Side-chain changes in an antibody Fv against a helix-turn-helix domain protein

The starting design is an antibody Fv that lies across the helices and strands of a helix-turn-helix domain protein. All structures and binding effects described here come from computation, not from experiment.

Target sequence: MTQCERILKYLDEHGSITRAEAMSECGIANFTARVSDLRRDGVALDVETVTQKNRYGETVRFARYRREE

Starting VH and VL sequences: VH: QVQLQESGAELMKPGASVKLSCKTSGYTSTAIHLEWLKQRPGHGLEWVGEIIMGYNFRKYNEKFKGRATFTADTSSNMAYMQLSSLTTEDSAIYYCARIVVRGGTREDYWGQGTSVTVSS VL: DIVMTQSPSSLSVSAGEKVTLSCKSSQSLLDDFNGKNILAWYQQKPGQAPKLLIYGASTRASGVPDRFTGSGSGTDFTLTISSVQAEDLAVYYCQNSSRKPRTFGAGTKLELK

Predicted structure:
């Protein structure tokens, strides 16, 4: 199973994916490159920015991806 | 221009399996997302599921669990749907469709449909 | 699965009349990623594959005449044909595209008197 296929499977099972989840759940170190690969190949991906506080009270922002419907 | 050509009509007996084909052409993407749909007279349309041909990705509607199987041959641009354990309720027109979404703009391409008739 | 309910089941009108077709979903079709209602309308003429008319609840597909207007949000959607023409004889389906499985209404059959 290629890394891009791991992303597609994770999206199917969980609905969305972040860089952190790609590393921890899919073993993908270069998530940004894999998102670029999927888009170049014609897989439609939607993205939102998630803003939240971490355990230290700091505001953090990160991308969450989903298949565009 | 994108075109989808589906295989010809099928006459089947209950309990048999049928394999339908969909040939795709006229596109610029290396991954081909296709959806399969069923239409029975009087029952409207049902989504059977989807395949992304360039990747090993398939998703099935639970209503067809274990009976529908999607395969593809990317070298010939062919997608296939096999439906097993046929009953008369599987008598329908089956469509393959390519739904392209880019930047929120959607374009649909549909095959002409394949009629499957299941009778004793 | 999201249940799509269309009304009326059939409608007979004269050419030039305005018609309004209703589609209701059992759950909101609002997509929280982009704030759009992911609802499509299809036209199916006898012996033909369905043709996309409207997507995103209100966006006309390429080549669709402007007499076709989609509106609504959340769970209540409407397709309006401002002046029905003879070529509009068809069954019209609404489709949930918000979640898989994609689900369709039972359709509204439009007939001309």
């Amino acid at each position: 199973m290629t890394q891009c296929e791991r992303i597609l499977k994770y999206l199917d099972e969980h609905g969305s994916i972040t860089r952190a989840e790609a590393m921890s759940e899919c073993g993908i170190a270069n998530f940004t490159a894999r998102v670029s690969d999927l888009r170049r190949d014609g897989v439609a991906l939607d993205v939102e920015t998630v803003t939240q506080k971490n355990r230290y009270g700091e505001t953090v922002r990160f991308a969450r991806y989903r298949r565009e419907e | 221009q994108v075109q989808l050509q589906e295989s010809g009509a099928e006459l089947m007996k209950p309990g048999a399996s049928v394999k339908l084909s969909c040939k795709t052409s006229g596109y610029t993407s290396t991954a081909i997302h296709l959806e399969w749909l069923k239409q029975r007279p009087g029952h409207g349309l049902e989504w059977v599921g989807e395949i992304i041909m360039g990747y090993n990705f398939r998703k099935y509607n639970e209503k067809f669990k274990g009976r529908a199987t999607f395969t593809a041959d990317t070298s010939s641009n062919m997608a296939y749907m096999q439906l097993s354990s046929l009953t008369t309720e599987d008598s329908a027109i089956y469509y393959c469709a390519r739904i392209v979404v880019r930047g929120g703009t959607r374009e649909d391409y549909w095959g002409q449909g394949t009629s499957v008739t299941v009778s004793s | 699965d999201i249940v799509m309910t269309q009304s009326p089941s059939s409608l007979s009108v004269s050419a030039g009349e305005k018609v309004t077709l209703s589609c209701k979903s059992s759950q909101s079709l609002l997509d929280d990623f982009n704030g759009k209602n992911i609802l499509a309308w299809y036209q199916q003429k006898p012996g033909q594959a369905p043709k996309l008319l409207i997507y995103g609840a209100s966006t006309r597909a390429s080549g669709v005449p402007d007499r076709f207007t989609g509106s609504g949000s959340g769970t209540d959607f409407t397709l309006t044909i401002s002046s029905v023409q003879a070529e509009d004889l068809a069954v019209y389906y609404c489709q949930n595209s918000s979640r898989k499985p994609r689900t369709f209404g039972a359709g509204t059959k439009l007939e001309l008197k």

Numbering runs sequentially along each chain, without an antibody numbering scheme. Binder residues are marked VH or VL, and unmarked residues belong to the target.

CDR-H1 and CDR-H2 cover the helical side. VH S29, T30 and A31 hydrogen bond to D41. VH Y55 does too, while lying against C4, E5, L8, L38 and V43. VH F57 rests on L8 and D12, and VH K59 forms a salt bridge with D12. On the strand side, VH H33 and E50 engage R67, VL D31 pairs with R66, and VL F33 spreads over D46 to E48 and R64 to R66. VL K100 and R102 pair with the terminal E69.

Each variant is compared with the parent sequence, meaning the best design up to that point.

The first variant combines VH T30P, VH G104R and VL S98R, and computed binding is about the same. In CDR-H1, proline trades the threonine's hydrogen bond to D41 for packing. The CDR-H3 arginine finds no lasting partner, the CDR-L3 arginine sits near the like-charged R66, and VL R102 loses its salt bridge to E69. The separate effects cannot be resolved, and none of the changes is kept.

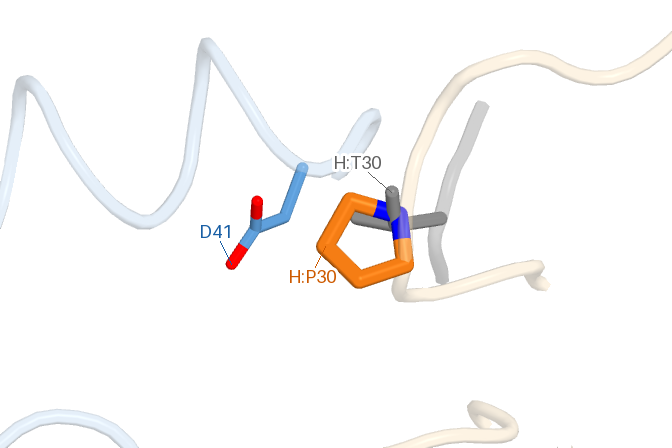
VH T30P beside D41, with the old side chain in gray, the new one in orange and target residues in blue. The close-ups each come from a single predicted structure, whose polar contacts are dashed; the text follows the consensus of the predictions, so the two can differ.

With VH I52P in CDR-H2, computed binding goes down. Isoleucine packs against L8, whereas proline only grazes it. Farther away, VH S29 loses its hydrogen bond to D41 and both VL salt bridges to E69 disappear. Proline restricts the backbone, so it may disturb the loop and shift how the whole Fv sits.

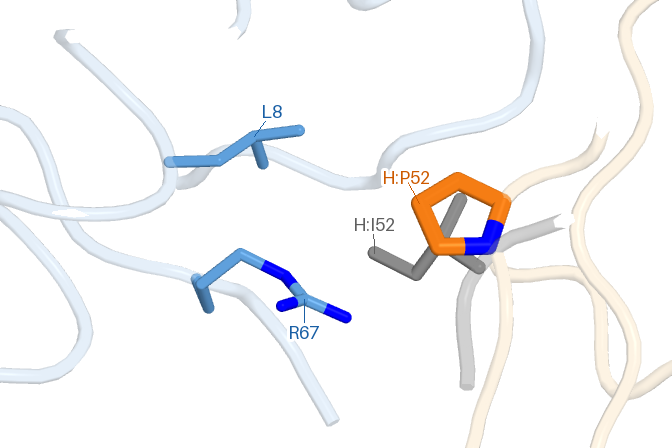
VH I52P with target residues L8 and R67.

VH Y55D is computed to be strongly unfavorable. This CDR-H2 tyrosine covers the largely nonpolar patch around C4, L8, L38 and V43 and hydrogen bonds to D41. With aspartate, the complex has no reliable predicted arrangement, so new contacts cannot be assigned. A short, negative side chain probably leaves the patch uncovered and is repelled by E5 and D41.

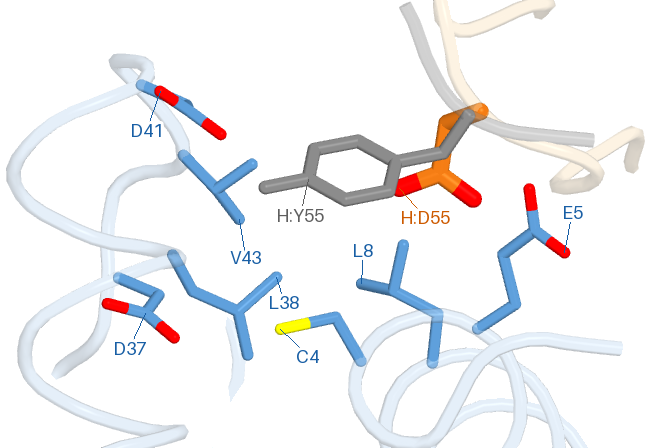
VH Y55D laid onto the parent's pose, with C4, E5, L8, D37, L38, D41 and V43.

VH Y55N, at the same position, makes computed binding go down. Of the tyrosine's contacts, asparagine retains only packing on E5. The VH S29 bond to D41, the VH F57 contact with D12 and the VL R102 salt bridge also go. Since a neutral replacement suffers too, the position seems to need the ring's size and reach, with negative charge an added penalty.

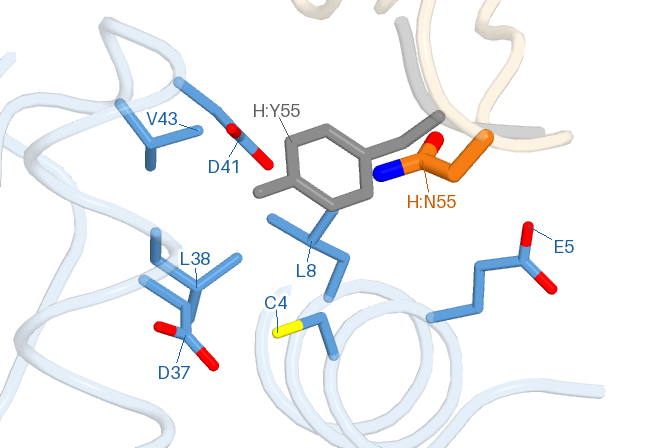
VH Y55N with C4, E5, L8, D37, L38, D41 and V43.

Next door in CDR-H2, VH G54K is computed to be favorable. Glycine makes no stable contact, while lysine lies along D41 and forms a salt bridge with it. VH N56 now hydrogen bonds to E5 through its side chain instead of its backbone, and VH I52 eases off L8. The likely gain is a positive partner for a carboxylate that previously had only neutral ones. This variant becomes the parent sequence.

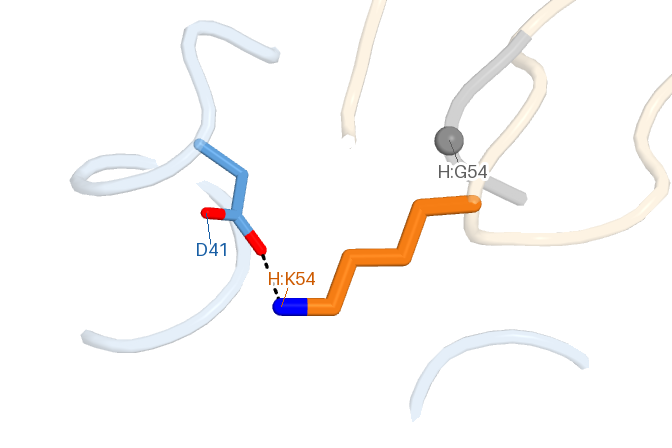
VH G54K with target residue D41.

VL T59K in CDR-L2 leaves computed binding essentially level. Neither threonine nor lysine reaches the target, so the added charge has nothing to pair with. The VH N56 hydrogen bond to E5 drops out at no evident cost. The change is not kept.

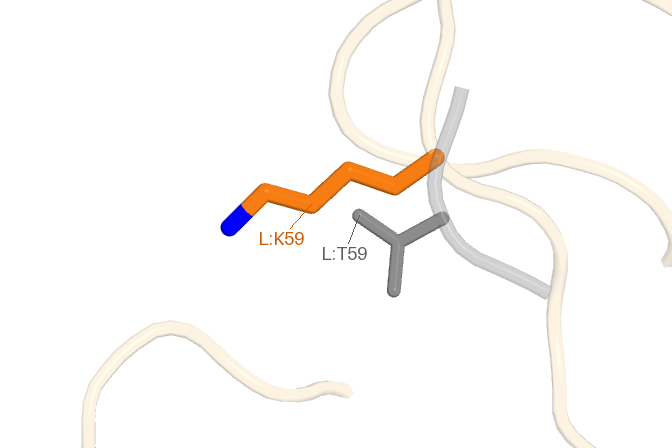
VL T59K, with no target residue near enough to be drawn.

When VH K54G, VH Y55F and VL D31S are made together, computed binding goes down sharply. Returning to glycine removes the salt bridge to D41. Phenylalanine covers most of the tyrosine's patch but loses V43 and, lacking a hydroxyl, the hydrogen bond to D41. In CDR-L1, serine replaces the salt bridge to R66 with a hydrogen bond, and VH N56 also lets go of E5. Stripping polar partners from D41 is a plausible cause, although this variant alone cannot apportion the loss.

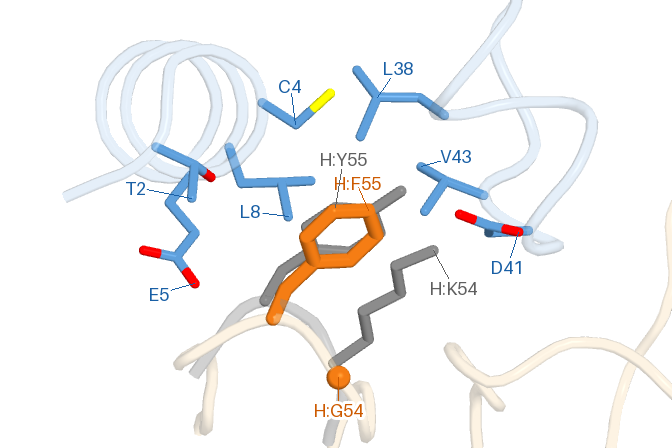
VH Y55F and VH K54G with T2, C4, E5, L8, L38, D41 and V43.

The change VH F57E in CDR-H2 is computed to be highly unfavorable. Phenylalanine lies on L8 and D12, and with glutamate the prediction settles on no dependable binding mode. The likely explanation is that a carboxylate covers leucine poorly and brings negative charge up against D12.

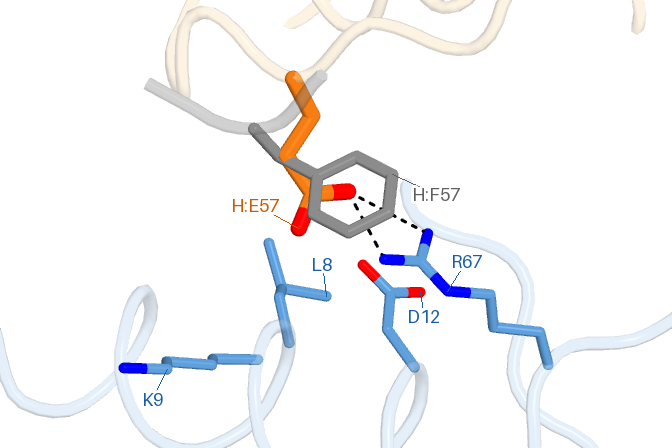
VH F57E with L8, K9, D12 and R67.

Between the CDR-H2 aromatics, VH N56Y sends computed binding down. Asparagine hydrogen bonds to E5, whereas tyrosine makes no persistent contact. That bond also vanishes with VL T59K without a penalty, so its loss is probably not the whole reason. The bulky ring may suit this part of the loop poorly.

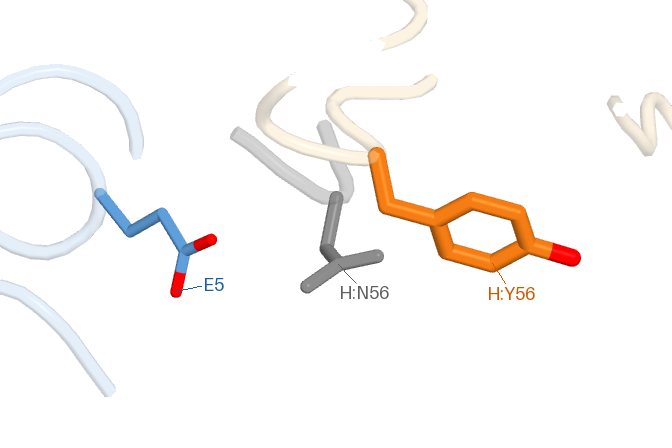
VH N56Y with target residue E5.

For VL D31S on its own, computed binding holds about steady. Aspartate pairs with R66 but also sits near the negative D46. Serine hydrogen bonds to R66 and avoids that repulsion, so the effects may cancel. The VH N56 bond to E5 is again absent. This result points to the VH changes as the source of the drop with K54G, Y55F and D31S together. The parent sequence keeps its aspartate.

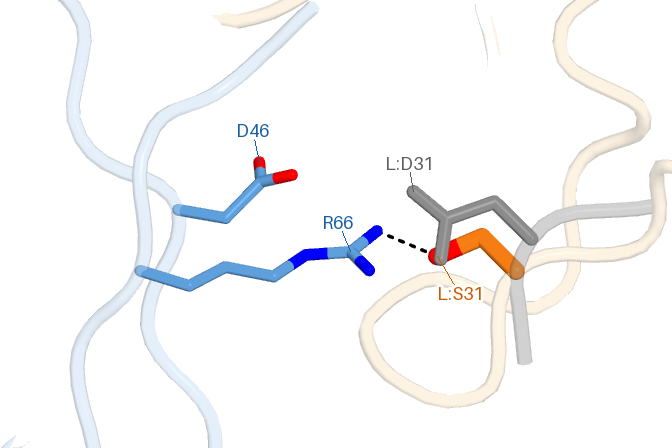
VL D31S with D46 and R66.

With VH I32K in CDR-H1, computed binding goes up. Neither side chain holds a contact with the target, but nearby VH T30 gains a backbone-to-backbone hydrogen bond with D41. The effect may be indirect, through loop shape or general attraction to an acidic surface, and the contacts do not settle which. The change is carried into the parent sequence.

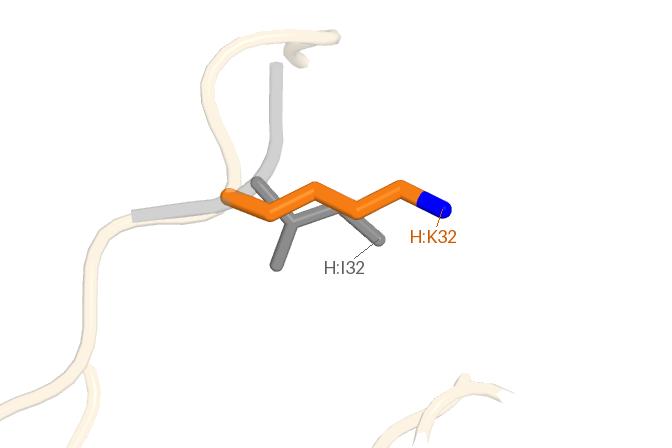
VH I32K, with no target residue within drawing range.

VH G104K in CDR-H3 is computed to be roughly neutral. Glycine brushes E68, and lysine forms no lasting contact, like the arginine tried here earlier. An acidic neighbor evidently does not guarantee a salt bridge. Glycine stays.

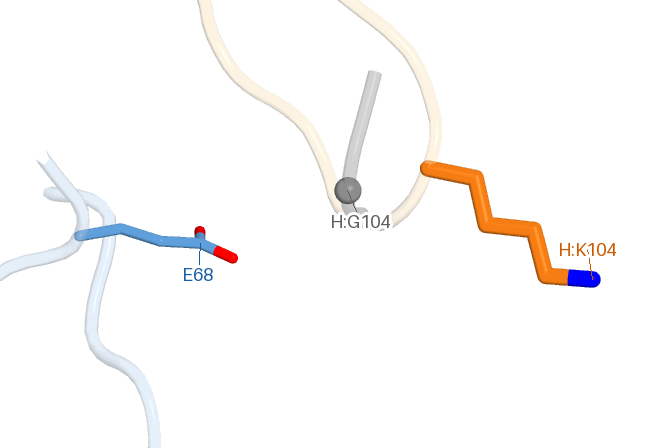
VH G104K with target residue E68.

The combination of VH I52L, VL K36R and VL I38L is computed to be unfavorable. VH L52 packs on L8, which the isoleucine now only skims. In CDR-L1, the new arginine comes just within reach of E68, the new leucine loses a faint contact with E69, and VL F33 adds packing on S16. These contacts do not explain the decline, and no single change can be blamed.

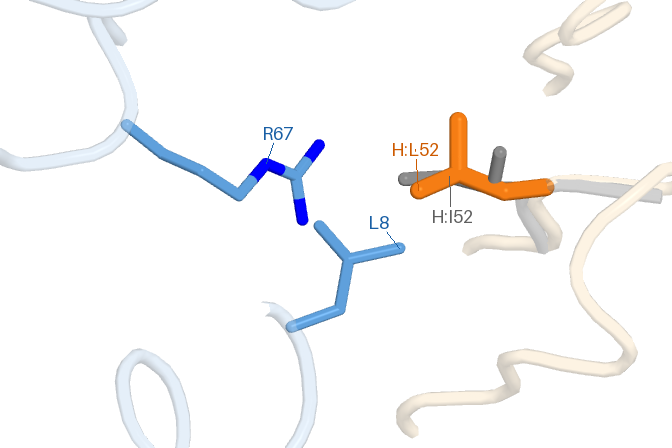
VH I52L with L8 and R67.

Computed binding for VH V101Y, in CDR-H3, goes down. Valine and tyrosine both pack on A44 and E68, and VL R102 even gains a hydrogen bond to the E69 backbone. The contacts give no clear reason, though the larger ring may be awkward to fit against these target loops.

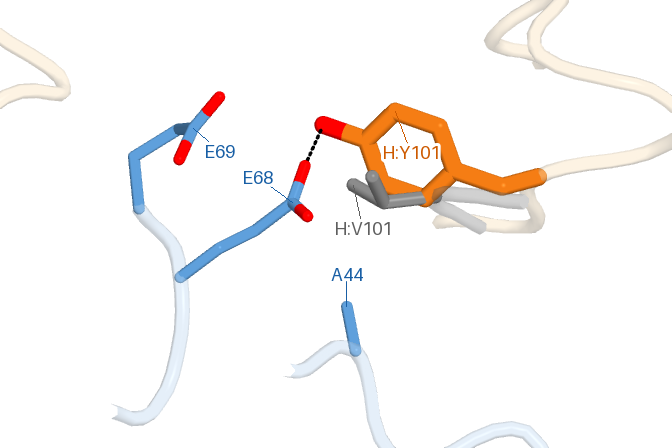
VH V101Y with A44, E68 and E69, the old binder laid onto the new pose.

Back in CDR-H1, VH T30I is computed to be unfavorable. Isoleucine keeps the backbone hydrogen bond to D41 but swaps the hydroxyl's hydrogen bond for packing, and VH V101 loses contact with A44. A nonpolar group may be a poor neighbor for this carboxylate. Proline gave up the same hydrogen bond without a net loss, however, albeit in an earlier parent and alongside other changes.

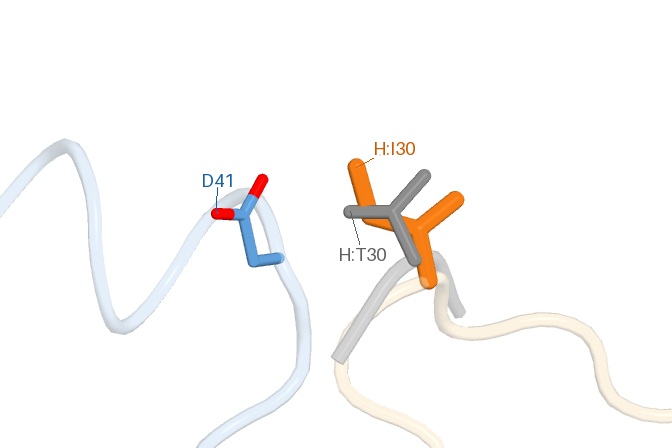
VH T30I with target residue D41.

A variant carrying VH T30R, VH I99F and VL S97Y makes computed binding go up. Arginine keeps the backbone bond, packs on D41 and replaces the hydroxyl's bond with a salt bridge, despite the positive R40 nearby. VH position 99 in CDR-H3 stays out of contact, and VL position 97 in CDR-L3 still only grazes E69. Elsewhere, the VH G103 backbone bonds to E68 and VL R102 bonds to the E69 backbone, while VH V101 leaves A44 and VL N34 releases D46. The salt bridge is an appealing explanation, but the changes are not tested separately. All three enter the parent sequence.

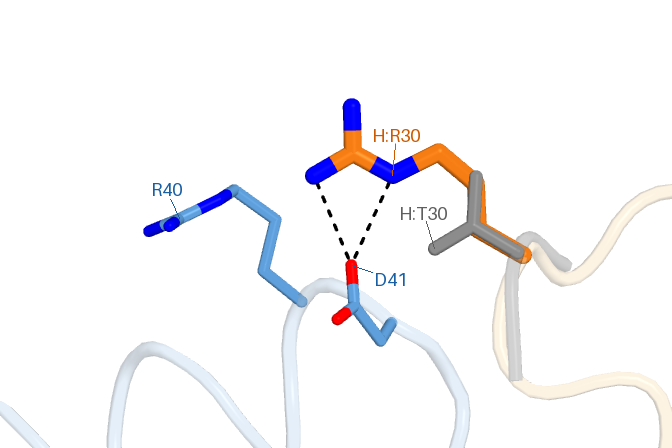
VH T30R with R40 and D41.

VH S29E in CDR-H1 has little effect on computed binding. Serine by now only skims D41 and G42, and glutamate packs on both. The extra contact may be offset by placing one carboxylate near another. The change is not kept.

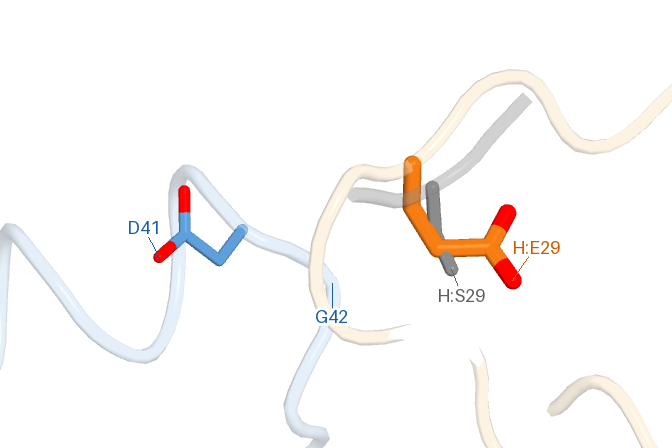
VH S29E with D41 and G42.

With VH R102Y in CDR-H3, computed binding is about unchanged. Arginine and tyrosine each make only glancing contact with E68, so there is no salt bridge to lose and little packing to gain. The parent sequence stands.

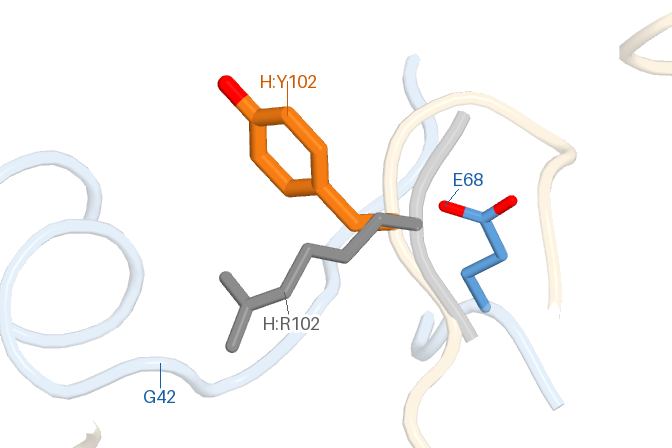
VH R102Y with G42 and E68.

The best design overall carries VH T30R, I32K, G54K and I99F with VL S97Y. Its computed binding is far above that of the starting design, and its interface is predicted with confidence.

Final VH and VL sequences: VH: QVQLQESGAELMKPGASVKLSCKTSGYTSRAKHLEWLKQRPGHGLEWVGEIIMKYNFRKYNEKFKGRATFTADTSSNMAYMQLSSLTTEDSAIYYCARFVVRGGTREDYWGQGTSVTVSS VL: DIVMTQSPSSLSVSAGEKVTLSCKSSQSLLDDFNGKNILAWYQQKPGQAPKLLIYGASTRASGVPDRFTGSGSGTDFTLTISSVQAEDLAVYYCQNYSRKPRTFGAGTKLELK

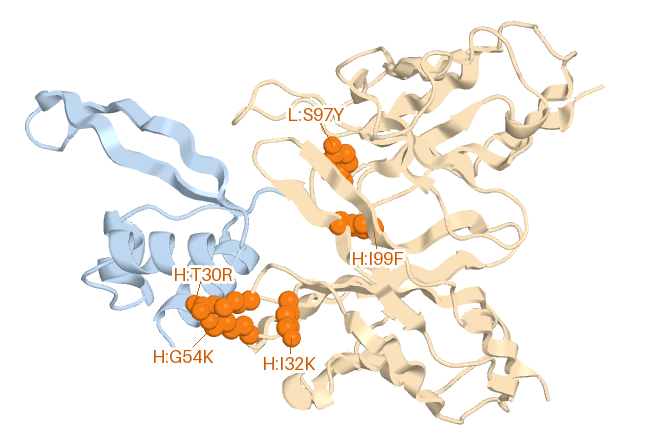
The whole final complex, with the target in pale blue, the binder in pale orange and side chains that differ from the start as orange spheres.

The predictions favor a binder that surrounds D41 with positive and hydrogen-bonding groups: lysine at VH 54, the hydroxyl of VH Y55, the CDR-H1 backbone and, less certainly, arginine at VH 30. They also favor aromatic cover on the helices, with tyrosine at VH 55 over the patch around L8 and L38, and phenylalanine at VH 57 over L8 and D12. Lysine at VH 32 helps computed binding without a direct contact. The modelled interface also retains VH K59 on D12, VH H33 and E50 on R67, VL F33 across the strands and VL K100 on E69, though none of these is varied. At VL 31, either aspartate or serine serves R66.

Above all, the predictions argue against acidic side chains at VH 55 and 57. They also disfavor asparagine at VH 55, proline at VH 52, isoleucine at VH 30 and tyrosine at VH 56 or 101. Positive charge is not a general remedy, since lysines at VL 59 and VH 104 find no partner and bring no computed gain.